Client: How does a binder cover exposed strands that mix greasy side chains with backbone groups needing hydrogen bonds? That is the problem posed by this P-II family nitrogen regulator from Acholeplasmataceae.

The target sequence: MKKANAQLIVVICNYDYVDDVMEVAKKVGARGGTIVHGRGTMTKETKKFFGITIQPEKGLLMILANQEQQEKIMKAINDEKGLTTEAHAISFCLPVEDYRGLNL

The starting 85-residue minibinder: DNIEAALAFAEALLAYTDLLVKEIEKGGDKEKIMSKLVTRYRQLKKYAKKYGISVKSVYNIMIQLAKASGFSEEEIKEFEKLMNQ

Folding the sequences together gives this model.
Amino acid sequence: MKKANAQLIVVICNYDYVDDVMEVAKKVGARGGTIVHGRGTMTKETKKFFGITIQPEKGLLMILANQEQQEKIMKAINDEKGLTTEAHAISFCLPVEDYRGLNL
Amino acid sequence: DNIEAALAFAEALLAYTDLLVKEIEKGGDKEKIMSKLVTRYRQLKKYAKKYGISVKSVYNIMIQLAKASGFSEEEIKEFEKLMNQ
Repeated sequence: MKKANAQLIVVICNYDYVDDVMEVAKKVGARGGTIVHGRGTMTKETKKFFGITIQPEKGLLMILANQEQQEKIMKAINDEKGLTTEAHAISFCLPVEDYRGLNL
Repeated sequence: DNIEAALAFAEALLAYTDLLVKEIEKGGDKEKIMSKLVTRYRQLKKYAKKYGISVKSVYNIMIQLAKASGFSEEEIKEFEKLMNQ
């Protein structure tokens, strides 16, 4: 049974703070993640639905975790780097499909 | 594709949070900000449901935005009431 409770955490924050946010996540058990530099590259559908343009100075992190770790990771990021800090980190999650090599 | 939907959702969240932060920095009216937050939550909830994104995490983002906007505990409770309708 290699699936069921895996979560993909997506974190959005000010670009200069992505490494700091990743370190917060690692402190509470994240094994690592993928960092994507956020640019104003909204799709046509997203622009139409929301009517806005994204500024290019954001960083985006993707972190794979089981459900227990997901809650700890998101709480720690919000508490230490949330919207009241210069990092302006926010996060959401979604379940992920079954896959191999998952070591959460 | 869930990953593509997640990236589009992230871009939309960035845009909404940036707009709200700018409005707060300009000294925006809390009633206007609350109304915008409720409207945005409803839009984001619909998007999240369509693409399998956790509605709970969207709800928590909206609470964080309200707190960062300087809402009191009583204003947060009113906001939660409106979001739960």

Consultant: Every structure and binding effect we discuss is computed, not measured. Each candidate alters the incumbent, the best binder so far.

Client: In the binder's first helix, A6 touches target F92 and L94, F9 touches target F92, and E11 touches target M42 and I54. Is binding gained or reduced with A to F at position 6, F to M at 9 and E to Y at 11?

Consultant: Reduced, by prediction. No reliable pose emerges, so contacts cannot explain why.

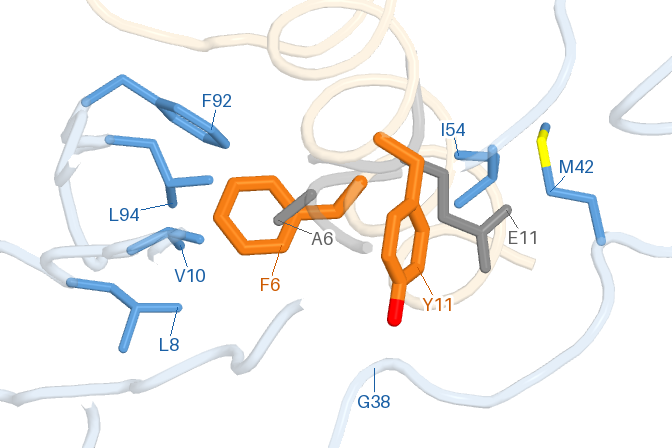
A to F at 6 and E to Y at 11, with old side chains gray, new ones orange and target residues, including M42 and F92, blue. These views use one predicted model apiece and draw its polar contacts as dashes; the discussion ignores those that don't recur across predictions.

Client: Binder L13 meets target I12, I90 and F92, D18 pairs with target K58, and loop residue I53 meets target F92. Could L to H at position 13, D to S at 18 and I to V at 53 weaken the interaction?

Consultant: Yes, it likely weakens greatly, and the pose is uncertain. Burying polar histidine may be costly, though no mutation is isolated.

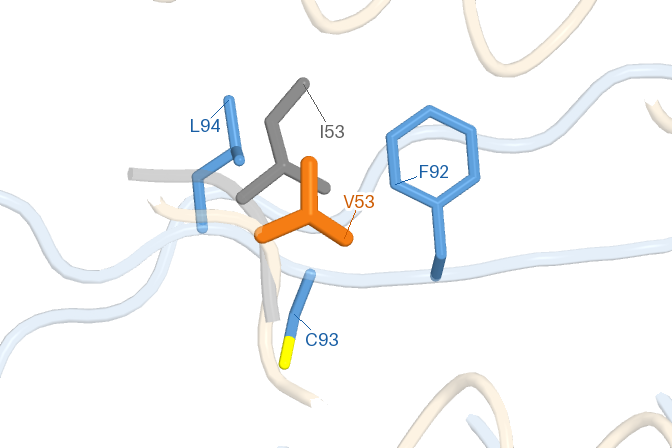
I to V at 53, beside target F92, C93 and L94.

Client: What do L to F at position 14, Q to I at 43 and I to M at 53 do to binding? L14 lies against target I12, I54 and K58, and I53 against target F92. Q43 has no steady partner.

Consultant: They should weaken it sharply. Without a dependable pose, crowding by phenylalanine is only a guess.

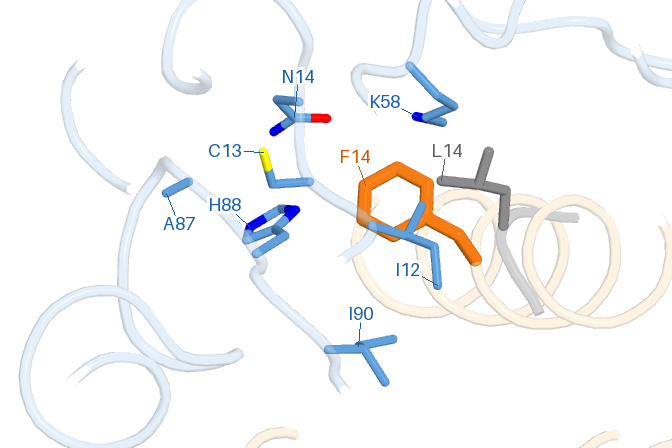
L to F at 14, near target I12, K58 and I90.

Client: What happens with A to V at position 8, T to S at 17 and I to S at 53? The first two graze target T46 and I90 respectively, while I53 meets target F92.

Consultant: Binding likely drops steeply, with no clear placement. Serine may cover that aromatic ring poorly.

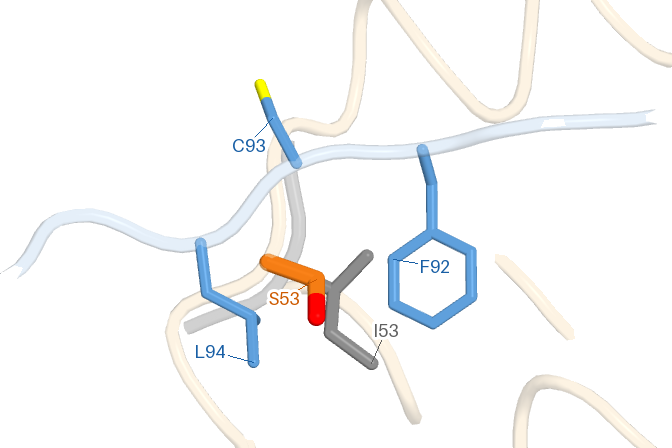
I to S at 53, beside target F92 and L94.

Client: Is binding gained or reduced with I to V at position 3, which only brushes target L8?

Consultant: Gained, in the model, making this the incumbent. V3 rests on target M62, binder E4 and L7 reach target F50, and binder E11 reaches target I52. The shorter side chain may seat the helix better.

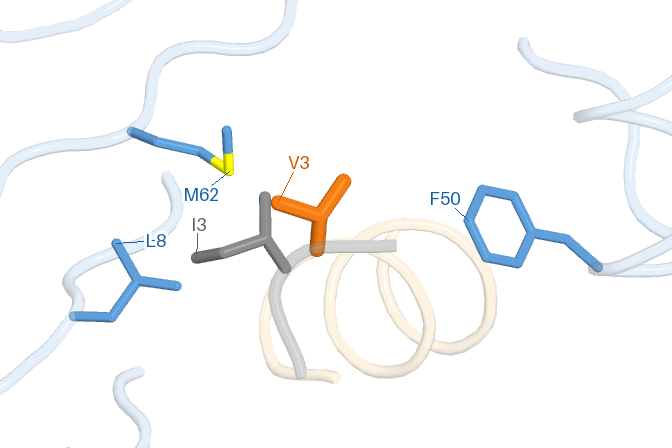
I to V at 3, with target L8, F50 and M62.

Client: Could E to K at position 11, V to E at 21 and Q to E at 64 weaken the interaction? E11 meets target I52 and hydrogen bonds to the backbone of target T53 and I54. V21 is free, and Q64 touches target N78.

Consultant: Yes, they likely do. K11 loses steady contact, perhaps because lysine cannot accept hydrogen bonds, and the new glutamates only skim the target.

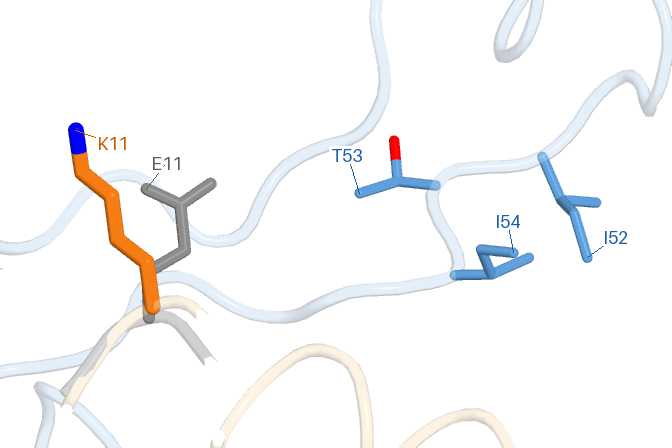
E to K at 11, near target I52, T53 and I54.

Client: What does L to N at position 7 do? That leucine contacts target F50 and L60.

Consultant: It weakens predicted binding. The pose shifts, and N7 only grazes target T41, L60 and M62. An amide probably suits this oily patch poorly.

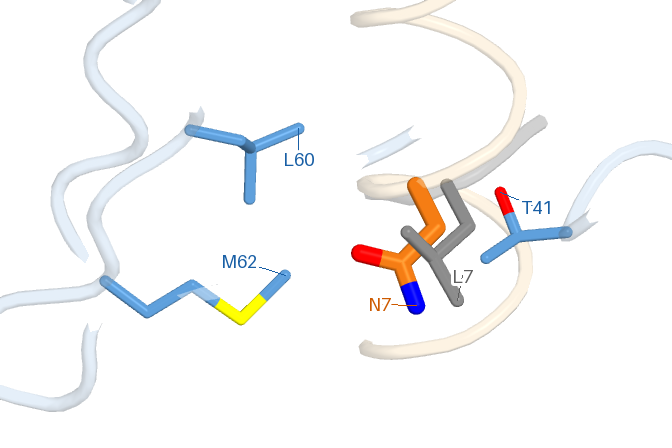
L to N at 7, with the old binder overlaid on the new pose, near target T41, L60 and M62.

Client: Is binding impaired by V to M at position 3, A to F at 8 and D to E at 18? V3 touches target M62, A8 brushes target F50 and I52, and D18 pairs with target K58.

Consultant: Yes, it is predicted to be. M3 and E18 keep their partners, but F8 finds none, and the helix loses packing on target F50 and I52. Added bulk may cause the shift.

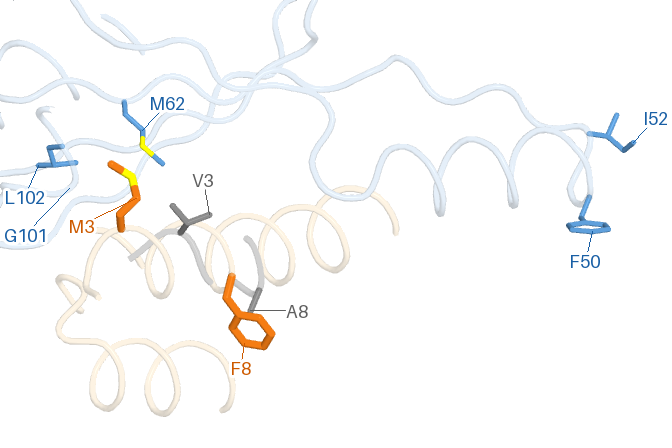
V to M at 3 and A to F at 8, with target F50, I52 and M62.

Client: What happens with N to Y at position 2, E to D at 4 and Q to N at 64? N2 skims target L94 through V96, E4 meets target F50, and Q64 meets target N78.

Consultant: Binding likely falls a long way. N64 hydrogen bonds to target N78, but the pose shifts and binder D4 and L7 lose target F50. New packing elsewhere apparently cannot compensate.

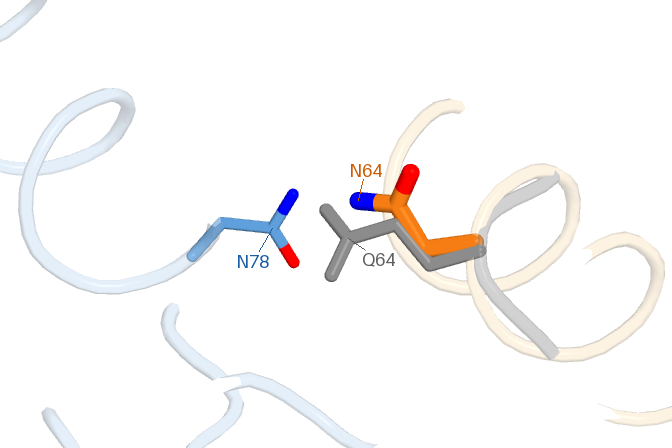
Q to N at 64, with the old binder overlaid on the new pose, beside target N78.

Client: Is binding gained or reduced with M to A at position 34, a second-helix residue without steady target contact?

Consultant: Reduced, as modelled. A34 makes no contact either, yet the first helix loses packing on target F50 and I52, suggesting an indirect effect.

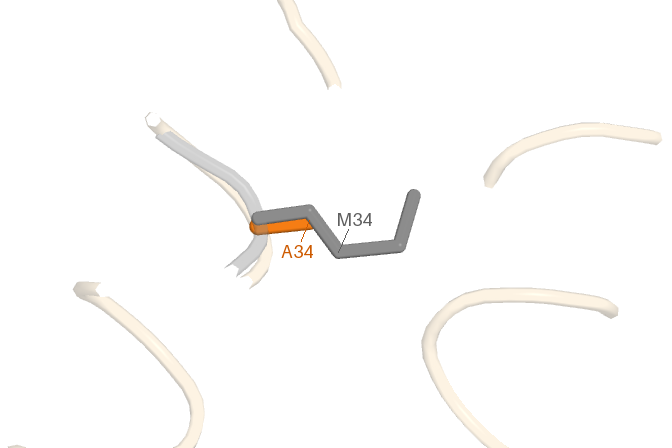
M to A at 34, with the old binder overlaid on the new pose.

Client: Could L to A at position 13, D to E at 18 and K to H at 56 weaken the interaction? L13 covers target I90 and F92, while D18 and K56 form salt bridges with target K58 and E71 respectively.

Consultant: Yes, a severe loss is expected, with no trustworthy pose. Lost hydrophobic cover or charge pairing could contribute.

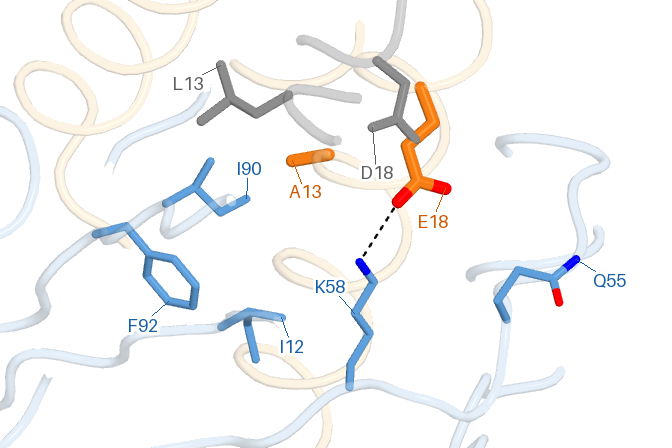
L to A at 13 and D to E at 18, near target K58, I90 and F92.

Client: What do E to D at position 31, Y to L at 47 and I to V at 53 do? Only I53 has a steady partner, target F92.

Consultant: They strengthen predicted binding, and all join the incumbent. V53 keeps target F92, while packing on target F50 and I52 is lost, so contacts don't explain the gain.

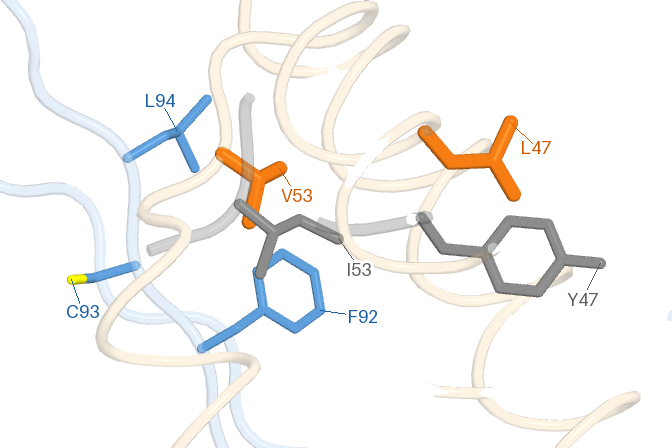
Y to L at 47 and I to V at 53, with target F92, C93 and L94.

Client: Is binding impaired by S to I at position 54, S to N at 57 and Q to F at 64? Both serines hydrogen bond to the backbone of target C93, and Q64 meets target N78.

Consultant: Yes, heavily, by prediction. Those bonds survive and F64 adds target L83, but binder I61 loses target S91. Larger residues may disturb the third helix's fit.

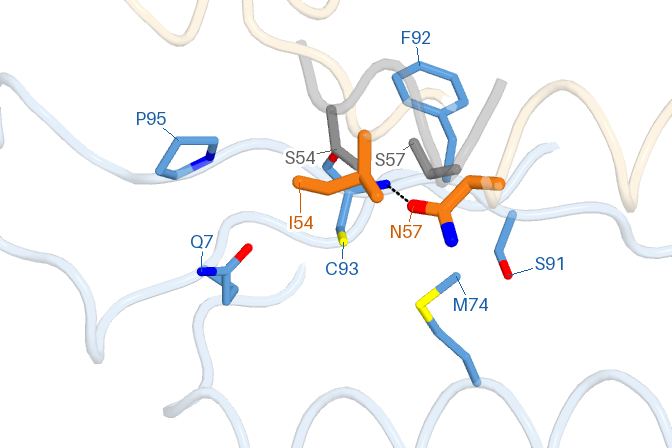
S to I at 54 and S to N at 57, along target S91, F92 and C93.

Client: What happens with F to D at position 9, E to V at 11 and V to W at 53? F9 and V53 press against target F92, and E11 now hydrogen bonds to target T46.

Consultant: Predicted binding plunges, leaving no credible pose. Both a charge and a bulky ring beside target F92 are plausible causes.

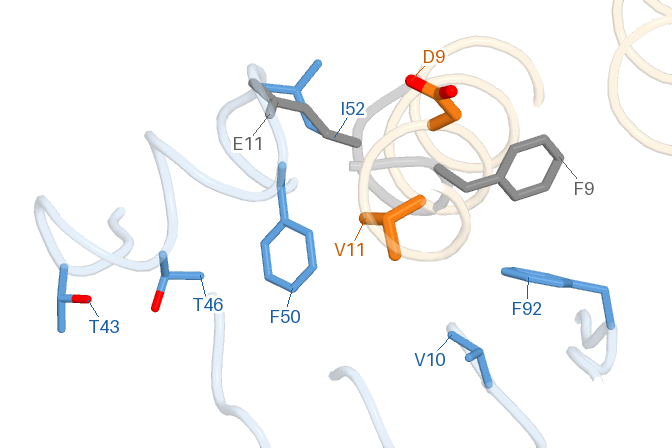
F to D at 9 and E to V at 11, near target T46 and F92.

Client: Is binding gained or reduced with D to T at position 18, S to F at 54 and S to D at 57? D18 now only brushes target I52, T53 and Q55, while the serines hold target C93.

Consultant: Reduced, as computed. F54 adds target L94 and P95, but binder V3 loses target M62 and binder I61 loses target S91. Local gains may cost overall fit.

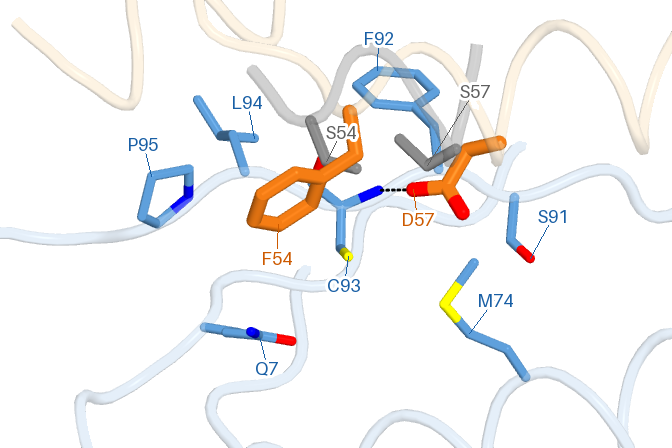
S to F at 54 and S to D at 57, along target S91 through P95.

Client: Could N to V at position 2, K to Y at 36 and L to Y at 65 weaken the interaction? N2 grazes target L94 through V96 and L102, K36 is free, and L65 touches target L83.

Consultant: Unlikely; they should strengthen it, and this becomes the incumbent. V2 nestles against target L94, V96 and L102, Y65 spans target L83 and I90, and Y36 stays free. Binder V3 and L7 also reach target F50. Broader hydrophobic cover probably helps, though no single mutation earns the credit.

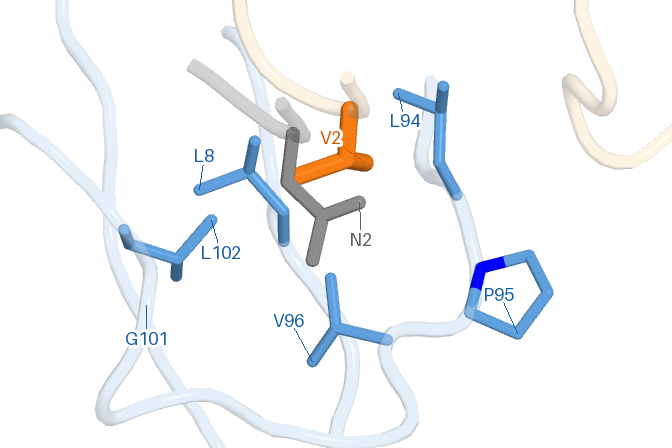
N to V at 2, among target L94, V96 and L102.

Client: Which candidate is best overall?

Consultant: That one, predicted to bind far better than the start. It carries V2, V3, D31, Y36, L47, V53 and Y65.

Its sequence: DVVEAALAFAEALLAYTDLLVKEIEKGGDKDKIMSYLVTRYRQLKKLAKKYGVSVKSVYNIMIQYAKASGFSEEEIKEFEKLMNQ

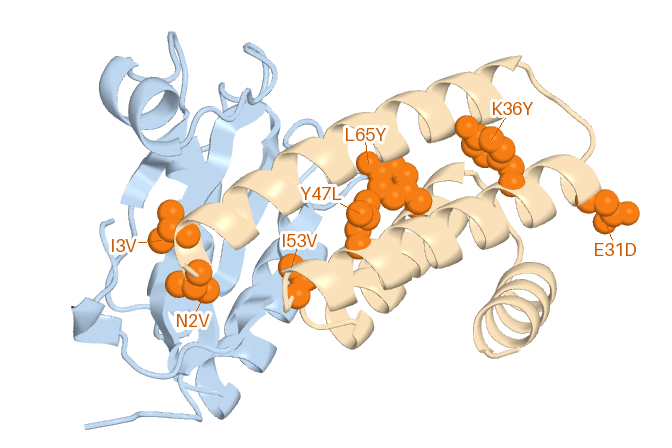
The final complex, with the target pale blue, the binder pale orange and changed side chains as orange spheres.

Client: So what does this target want?

Consultant: The predictions favor a hydrophobic face on the first helix: valines at 2 and 3, L7 against target F50 and L60, F9, A10 and L13 around target F92, and L14 against target I12 and I54. Beyond it, they favor compact V53, small serines at 54 and 57 bonding to the backbone of target C93, and I61 and Y65 covering target I90.

They disfavor asparagine at 7 and trimming M34, even though it lies outside the interface. Less certainly, because the mutations come in groups, they argue against polar residues facing target F92 at 9, 13 and 53, and against bulk at 53, 54 and 57.